The starting design was an antibody Fv modelled against an RNA-binding S4 domain-containing protein from Fertoeibacter niger. Every structure and every verdict on binding below came from computation, not experiment.

Target sequence: MRARREPVPSPRPLIRLDKWLVQARFVKTRSLAAELVDSGHVRVNGQRSAKPAQAVGPGDVLVFPQGNRIRMVRITGVALRRGSASDALALYLDLDAQVAVAEDVPPIAPPDG

Starting design: VH: QVQLVQSGAEVKKPGSSVKVSCKASGGTSKKHSTSWVRQAPGQGLEWMGWILPFLGAANYAQKFQGRVIITADESSNTAYMELNSLKSEDTAVYYCAKEGKSSDSDSDSDIRIGFAIWGQGTMVTVSS VL: DIVLTQTPLSLPVSLGDQASISCRSSQSLLFNNNFDDLHWYLQKPGQSPKLLIYKVSNRASGVPDRFSGSGSGTDFTLKISRVEAEDLGVYFCSQMVSPTLITFGAGTKLELK

Co-folded model of the target and the binder:
């Protein structure tokens, strides 16, 4: 079936939400990423998600906690495998200035811990 | 089915600190965030912040930045809220609360239903 | 910050009356025609708040069907078709749309005339 000869738009590559959070280095392990999503504190395009397998890809806006901050990012890429830290930065555009969020807070562990 | 039991009432002097505990028991919701909400006498409800203990992630309302520390001990299923540099306007009942899931489905992972689970409250009185 | 304004602040009633409580948001809570994260709580004297209605119109477990919620965007309403003595107390609306700050309305006290 070739109805027309437009340039094929690249199919939007999709990946599980929990996997993407690990590949972008926001969360260290898939298990922790899945727990974060299950907590209901990750939003995809404004909607709370509790499904670690939810498909996400370029153009989606994620809001989620990391450490003592709320992050807001737009996905710009997905990876087949986890890459370097610099590779992870290429996977999103940081939108944090648009989040009405509290200032930095002390780490959960005490300074001597 | 999750229950939240808080530590007892406290009387504090201005400038001191208070640490309120909130122990969770029962149910599968123990790993969800714990929020802290306070209510001054005759006043409304004011959200202070929350913690996800398994990630060590805490977030605070801007009003309390620098004065509140929310922590958790995952091994005892207990969250703590510490408020420093107490003032008389900090006199309030302090609640811990957790979001629930739909009561009709424990497999419905997409539904969060607001603060369905509340502790009994801890009165903190700040007076000279 | 998303400010929730409740009206009236005090609502005197007789038992059997219909009651209507308004919650107005300073910003739209609507996203992509999904249900808003606007919730209603009832607090009786000396008790913790109890969840009454979640996501605008869904009754929490054990809540009688005389309670109904409605609204979208900025304007939300809680109705009690026939007030009973156990319904007296303070009603709060709350939003969890903001990822950084949960806010509550100031409350509406439902009390006997």
């Amino acid at each position: 079936m070739r109805a027309r000869r437009e340039p094929v738009p690249s199919p939007r590559p999709l990946i599980r939400l929990d996997k993407w959070l690990v590949q972008a280095r926001f969360v260290k392990t898939r298990s922790l990423a899945a727990e974060l999503v299950d907590s209901g504190h990750v939003r995809v395009n404004g909607q709370r998600s509790a499904k670690p397998a939810q498909a996400v890809g370029p153009g989606d806006v994620l809001v989620f906690p990391q450490g003592n901050r709320i992050r807001m990012v737009r996905i710009t890429g997905v990876a087949l495998r986890r890459g370097s830290a610099s590779d992870a930065l290429a996977l999103y555009l940081d939108l944090d200035a648009q989040v009405a969020v509290a200032e930095d807070v002390p780490p959960i562990a005490p300074p001597d811990g | 089915q999750v229950q939240l039991v808080q530590s007892g009432a406290e009387v504090k002097k201005p400038g001191s600190s208070v640490k309120v505990s909130c122990k969770a028991s029962g149910g599968t919701s123990k790993k969800h965030s714990t929020s802290w909400v306070r209510q001054a006498p005759g006043q409304g409800l004011e959200w202070m912040g929350w913690i996800l203990p398994f990630l060590g992630a805490a977030n605070y309302a801007q009003k309390f930045q620098g004065r509140v520390i929310i922590t958790a001990d995952e091994s005892s299923n207990t969250a703590y809220m510490e408020l420093n540099s107490l003032k008389s306007e900090d006199t309030a009942v302090y609640y811990c609360a957790k979001e629930g899931k739909s009561s009709d489905s424990d497999s419905d992972s997409d539904i969060r239903i607001g603060f369905a689970i509340w502790g009994q409250g801890t009165m903190v009185t700040v007076s000279s | 910050d998303i400010v929730l304004t409740q009206t009236p602040l005090s609502l005197p009633v007789s038992l059997g009356d219909q009651a209507s409580i308004s919650c107005r948001s300073s910003q739209s809570l609507l996203f992509n025609n999904n249900f808003d994260d606007l919730h209603w709580y009832l607090q009786k004297p000396g008790q913790s708040p109890k969840l009454l209605i979640y996501k605008v119109s869904n009754r929490a477990s054990g809540v009688p069907d005389r309670f109904s919620g409605s609204g979208s965007g900025t304007d939300f309403t809680l109705k009690i078709s026939r007030v009973e003595a156990e319904d007296l107390g303070v009603y709060f609306c709350s939003q969890m749309v903001s990822p950084t700050l949960i806010t509550f309305g100031a409350g509406t006290k439902l009390e006997l005339k």

Binder residues carry H: for the heavy chain or L: for the light chain, and target residues have no prefix. Numbering is sequential along each chain and follows no antibody scheme.

CDR-H2 lay across the target's helical Leu32, Glu35 and Leu36 and reached the strand residues Pro65 and Ile70. H:Ser33, H:Trp50 and H:Leu52 gathered around His41, while CDR-H3 formed salt bridges with Asp38 and Arg48. The light chain met the loop running from Arg43 to Gln47 and also touched Val63 and Ile70. Each trial began from the working design, meaning the best one so far.

## Trial 1: L:Met96

L:p.Met96Gln put a polar amide in CDR-L3, where the methionine's backbone had hydrogen-bonded to Arg43. The replacement severely compromised predicted affinity. No reliable pose emerged, so new contacts could not be read. Glutamine offers the same backbone groups, which suggests that the methionine side chain had helped position them.

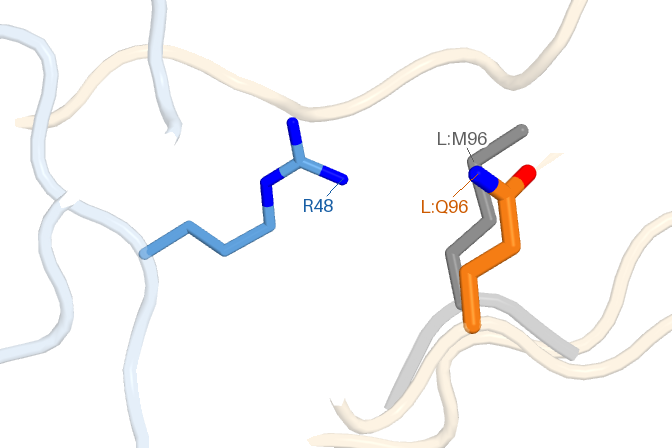
L:p.Met96Gln near Arg48, overlaid on the earlier pose, with the old side chain gray, the new one orange and target residues blue. Throughout, dashed lines are the polar contacts of just the one model drawn; the text follows the consensus of the predictions, so the two can differ.

## Trial 2: H:Glu99, L:Phe31 and L:Lys55

H:p.Glu99Ser + L:p.Phe31Thr + L:p.Lys55Gln altered a glutamate paired with Arg48, a ring resting on Gly46 and Gln47, and a lysine with no consistent target partner. The prediction was a large impairment, with no dependable placement of the binder. Losing the charge pair or the ring could explain this, but their effects were not separated.

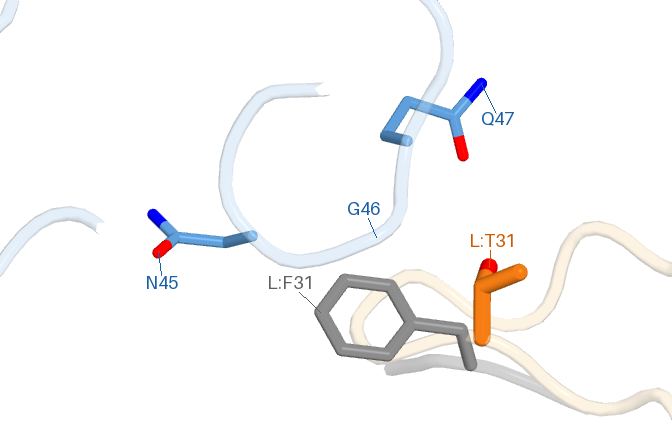
L:p.Phe31Thr beside Asn45, Gly46 and Gln47, overlaid on the earlier pose.

## Trial 3: L:Thr100

L:p.Thr100Tyr was tried where the CDR-L3 threonine leaned against Ile70. Binding dropped sharply, per the model, and the pose became uncertain. A tyrosine ring may have needed more room than this position offered.

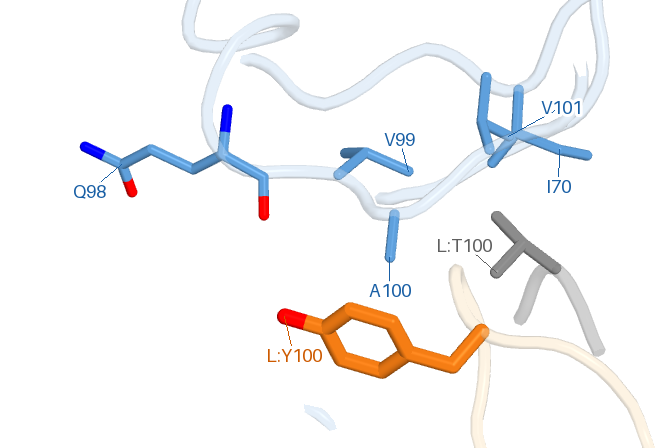
L:p.Thr100Tyr near Ile70 and Gln98 to Val101, overlaid on the earlier pose.

## Trial 4: L:Thr100

L:p.Thr100Ile gave the same neighbour of Ile70 a hydrophobic side chain, branched like threonine. It greatly weakened predicted affinity and left no trustworthy pose. Both alternatives were larger and more hydrophobic than threonine, so a small polar residue may suit this position even beside a nonpolar partner.

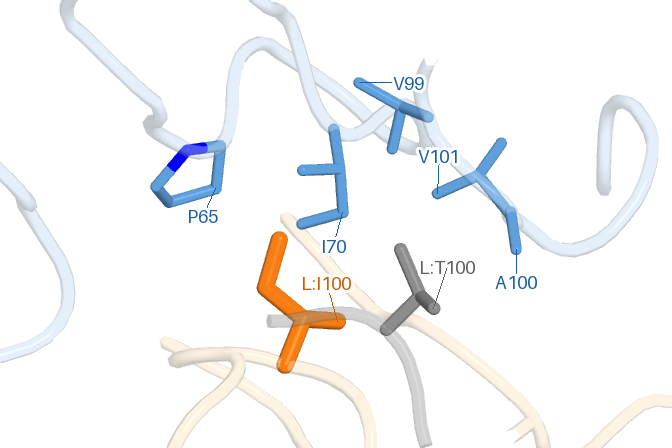
L:p.Thr100Ile near Pro65, Ile70 and Val99, overlaid on the earlier pose.

## Trial 5: L:Pro99

L:p.Pro99Ile replaced the CDR-L3 proline that sat against Val63. The computed verdict was a probable impairment, and the new contacts were unresolved. Isoleucine is also nonpolar but lacks proline's restraint on the backbone, which may have shaped the loop.

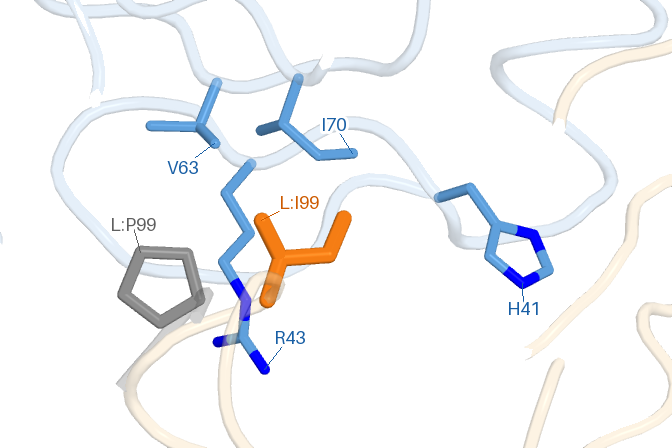
L:p.Pro99Ile among His41, Arg43, Val63 and Ile70.

## Trial 6: L:Pro99

L:p.Pro99Tyr tried an aromatic side chain in place of that proline beside Val63. Modelled binding fell steeply, with no convincing pose. Extra bulk may have compounded the loss of backbone restraint.

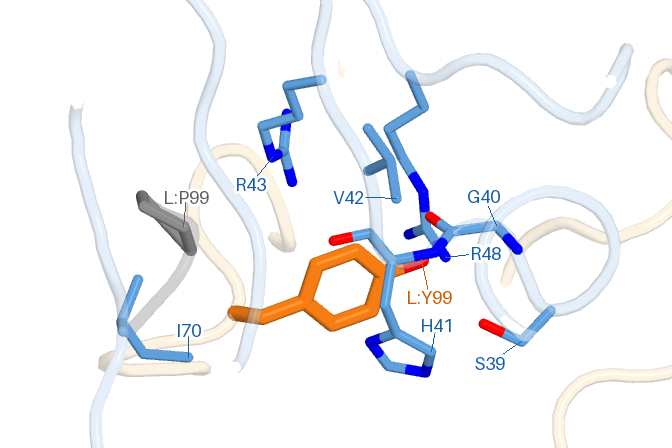
L:p.Pro99Tyr near His41, Arg43, Arg48 and Ile70, overlaid on the earlier pose.

## Trial 7: H:Leu55, L:Asp37 and L:Ser98

H:p.Leu55Val + L:p.Asp37Pro + L:p.Ser98Asp changed three loops. The leucine had nestled against Leu32 and Leu36, the aspartate had grazed Arg43 and Arg48, and the serine had brushed Arg43. The combination badly compromised predicted affinity and could not be placed reliably. Valine's shorter reach or a proline-induced distortion of CDR-L1 could have contributed, but no replacement was tested alone.

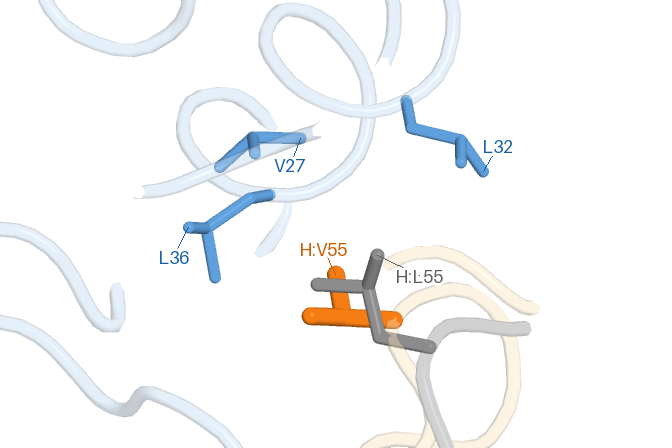
H:p.Leu55Val near Val27, Leu32 and Leu36, overlaid on the earlier pose.

## Trial 8: H:Glu99

H:p.Glu99Ala removed the CDR-H3 carboxylate that formed a salt bridge with Arg48. A large impairment was predicted, and the pose was unresolved. Unlike trial 2, this isolated the position, supporting the inference that an acid opposite Arg48 helped anchor the interface.

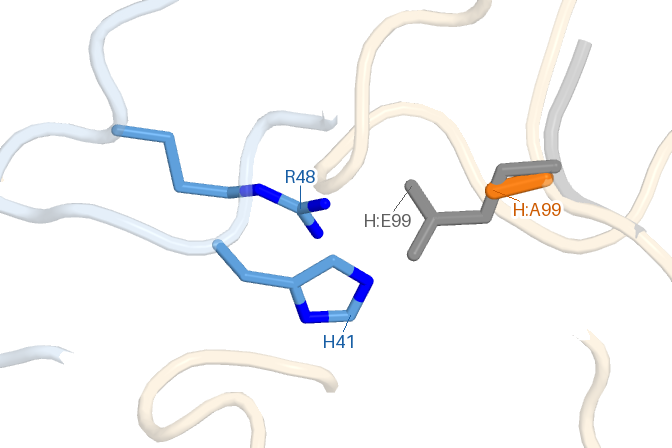
H:p.Glu99Ala near His41 and Arg48, overlaid on the earlier pose.

## Trial 9: H:Ala58

H:p.Ala58Thr was tried in CDR-H2, where alanine only skimmed the loop residues Gly67 and Asn68. Binding rose, per the model, and this became the working design. H:Thr58 made a backbone-to-backbone hydrogen bond with Gly67, and the L:Ser98 backbone gained one to Arg43. Neither bond used threonine's hydroxyl, so its branched side chain may have helped by favoring a suitable backbone shape.

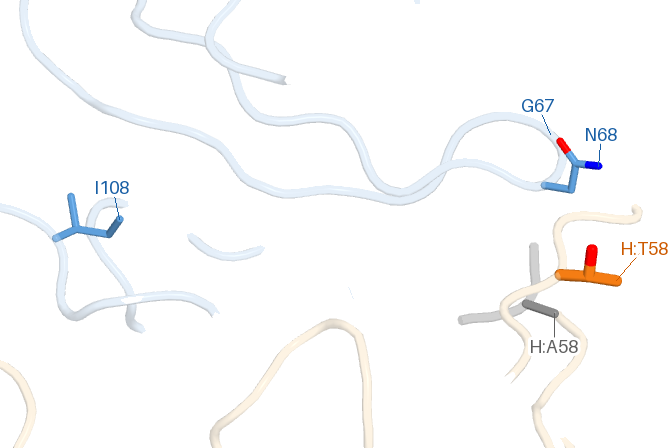
H:p.Ala58Thr with Gly67, Asn68 and Ile108.

## Trial 10: H:Ser33

H:p.Ser33Tyr enlarged a CDR-H1 residue that both touched and hydrogen-bonded to His41. The replacement cut predicted affinity heavily and gave no credible pose. Tyrosine carries its hydroxyl much farther out, and probably could not fit where H:Trp50 and H:Leu52 already flanked the histidine.

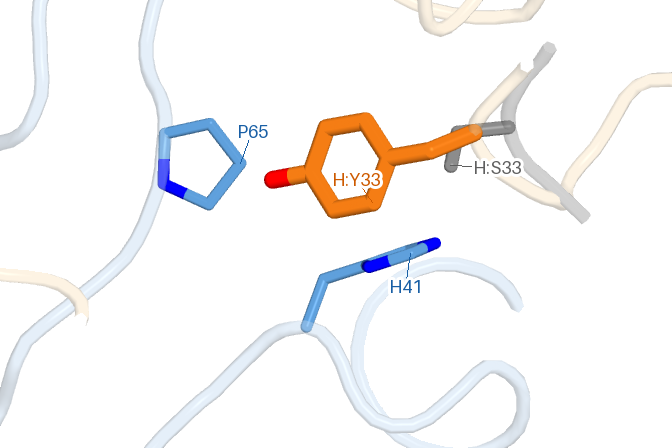
H:p.Ser33Tyr with His41 and Pro65.

## Trial 11: L:Gln27

L:p.Gln27Thr shortened a CDR-L1 residue in faint contact with Asp104. The prediction was a probable wash, and the replacement was not kept. The pose shifted and threonine found no lasting partner, suggesting that the original contact contributed little.

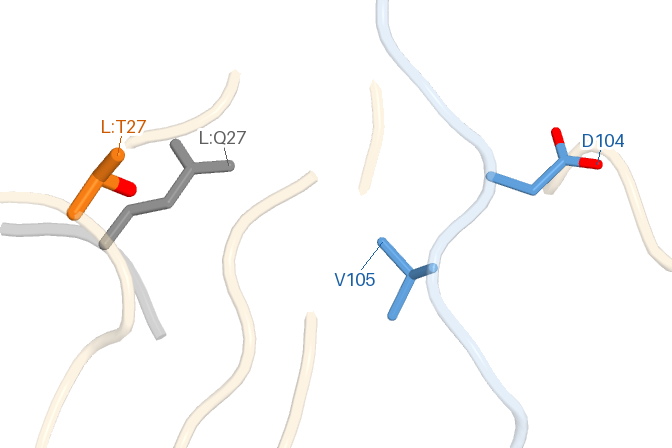
L:p.Gln27Thr with Asp104 and Val105.

## Trial 12: L:Asp36

L:p.Asp36Glu tried a longer acid at a CDR-L1 position with no regular target contact. Modelled binding held about steady, and the working design stood. Glutamate likewise engaged nothing consistently. The L:Ser98 bond to Arg43 disappeared, hinting that it was dispensable.

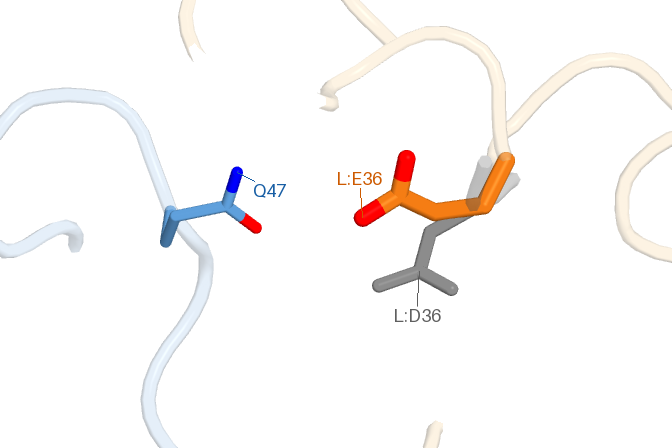
L:p.Asp36Glu with Gln47.

## Trial 13: H:Asp110, L:Phe31 and L:Pro99

H:p.Asp110Ser + L:p.Phe31Leu + L:p.Pro99Ser came next. In the working design, the aspartate grazed Ala50, the phenylalanine covered Asn45 and Gly46, and the proline lay against Arg43, Val63 and Val105. The set severely reduced predicted affinity, leaving the pose in doubt. Losing proline fitted trials 5 and 6 as a cause, although the other replacements may have shared the blame.

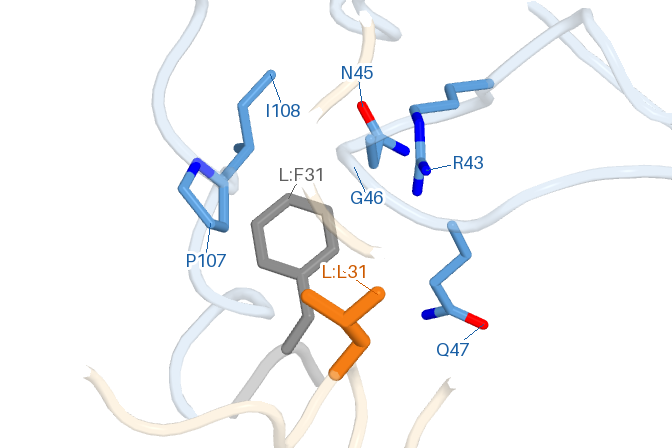
L:p.Phe31Leu with Arg43, Asn45, Gly46 and Gln47.

## Trial 14: H:Arg112

H:p.Arg112Tyr replaced a CDR-H3 arginine that hydrogen-bonded to the backbones of Asp38 and Ser39 and lay against Arg48, another positive residue. The computed verdict was a probable improvement, and the replacement joined the working design.

Tyrosine bonded to the backbones of Asp38 and Gly40 and settled against Ser39, Gly40, Arg48 and Ala50. H:Lys101 gained a bond to the Asp38 backbone, while L:Ser98 lost its bond to Arg43. The neutral ring likely relieved charge repulsion and covered more of the loop while still offering hydrogen bonds.

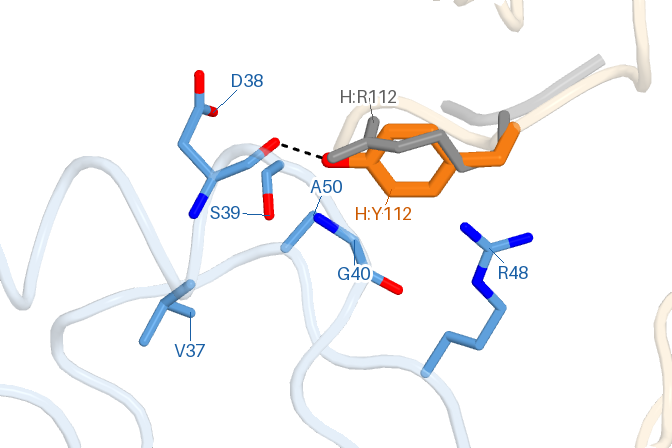
H:p.Arg112Tyr with Asp38, Ser39, Gly40, Arg48 and Ala50.

## Trial 15: L:Pro99

L:p.Pro99Asp tried an acid where proline touched Arg43 and Val63. Binding dropped, per the model. In a shifted pose, both L:Asp99 and L:Asp37 formed salt bridges with Arg43, and H:Leu52 reached Ser39. However, the Val63 contact was gone and L:Phe31 left Asn45. The new charge pairs apparently could not make up for proline's shape and packing.

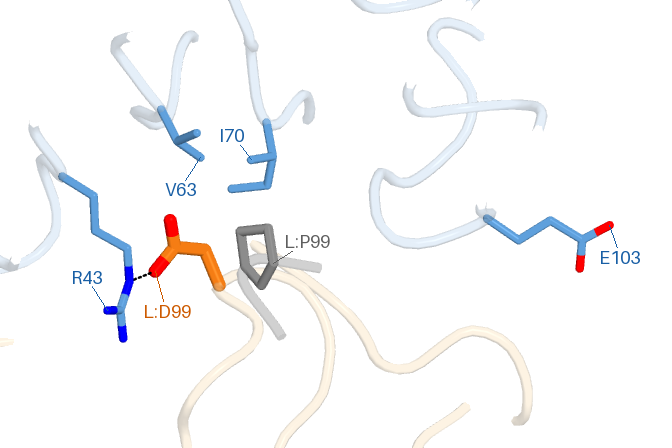
L:p.Pro99Asp with Arg43, Val63, Ile70 and Glu103.

## Trial 16: H:Lys31, H:His32 and H:Ser109

H:p.Lys31Ser + H:p.His32Leu + H:p.Ser109Asp changed two CDR-H1 residues without stable target contacts and a CDR-H3 serine that brushed Lys51. The combination boosted predicted affinity, and all three were carried forward.

H:Ser31 tucked against Glu35 and Asp38 and hydrogen-bonded to the latter, whereas H:Leu32 only grazed Ser39 and H:Asp109 only grazed Lys51. Elsewhere, L:Phe31 reached Gln47, and H:Ser33 lost its packing against His41 but kept the hydrogen bond. A small hydrogen-bond donor fitting close to the acidic helix was a plausible explanation, though no variant isolated it.

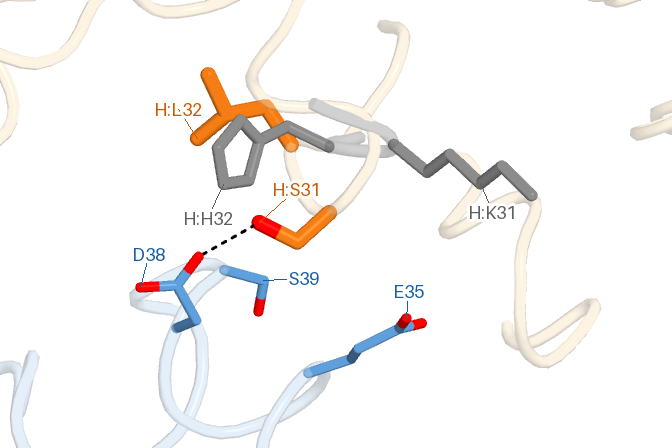
H:p.Lys31Ser + H:p.His32Leu with Glu35, Asp38 and Ser39.

## Trial 17: H:Ala57, L:Phe31 and L:Pro99

H:p.Ala57Ser + L:p.Phe31Val + L:p.Pro99Asp altered an alanine skimming Pro65 and Gly67, the ring spanning Asn45 to Gln47, and the proline against Arg43 and Val63. The prediction was a probable impairment, so the working design stood.

H:Ser57 bonded to the Gly67 backbone, while L:Val31 held Gly46 and Gln47 but not Asn45. L:Asp99 paired with Arg43 and both touched and hydrogen-bonded to His41. H:Ser31 also met Ser39, H:Ser33 regained its His41 packing, and H:Thr58 bonded to Asn68. These gains did not explain the result. As in trial 15, losing proline may have outweighed them, perhaps together with the loss of the aromatic ring.

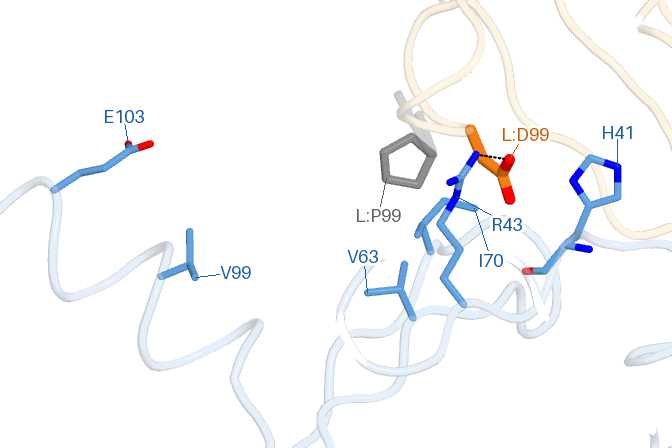
L:p.Pro99Asp with His41, Arg43, Val63 and Ile70.

## The resulting design and its lessons

The best design came from trial 16 and was predicted to bind far better than the start. It carried H:p.Lys31Ser + H:p.His32Leu + H:p.Ala58Thr + H:p.Ser109Asp + H:p.Arg112Tyr, and its interface was modelled with confidence.

Final design: VH: QVQLVQSGAEVKKPGSSVKVSCKASGGTSKSLSTSWVRQAPGQGLEWMGWILPFLGATNYAQKFQGRVIITADESSNTAYMELNSLKSEDTAVYYCAKEGKSSDSDSDDDIYIGFAIWGQGTMVTVSS VL: DIVLTQTPLSLPVSLGDQASISCRSSQSLLFNNNFDDLHWYLQKPGQSPKLLIYKVSNRASGVPDRFSGSGSGTDFTLKISRVEAEDLGVYFCSQMVSPTLITFGAGTKLELK

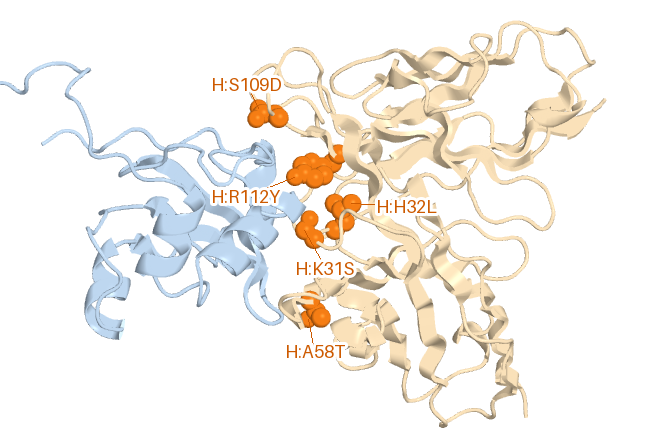
The whole final complex, with the target pale blue, the binder pale orange and side chains that differ from the start as orange spheres.

In the heavy chain, the predictions favored an acid at H:99 facing Arg48 and a neutral tyrosine at H:112 covering the surrounding loop. They also favored a small serine at H:33 beside His41, threonine at H:58 beside Gly67 and, as part of a combination, serine at H:31 against Asp38. H:Trp50, H:Leu52, H:Phe54 and H:Leu55 supplied hydrophobic packing and H:Lys101 paired with Asp38, although none was tested alone.

In the light chain, the predictions favored keeping methionine at L:96, proline at L:99 and the small, polar threonine at L:100, opposite Arg43, Val63 and Ile70. An aromatic ring at L:31 also seemed preferable, on evidence from combinations only. They argued against extra bulk at H:33 or L:100, a positive charge beside Arg48, and trading the CDR-L3 proline for a salt bridge.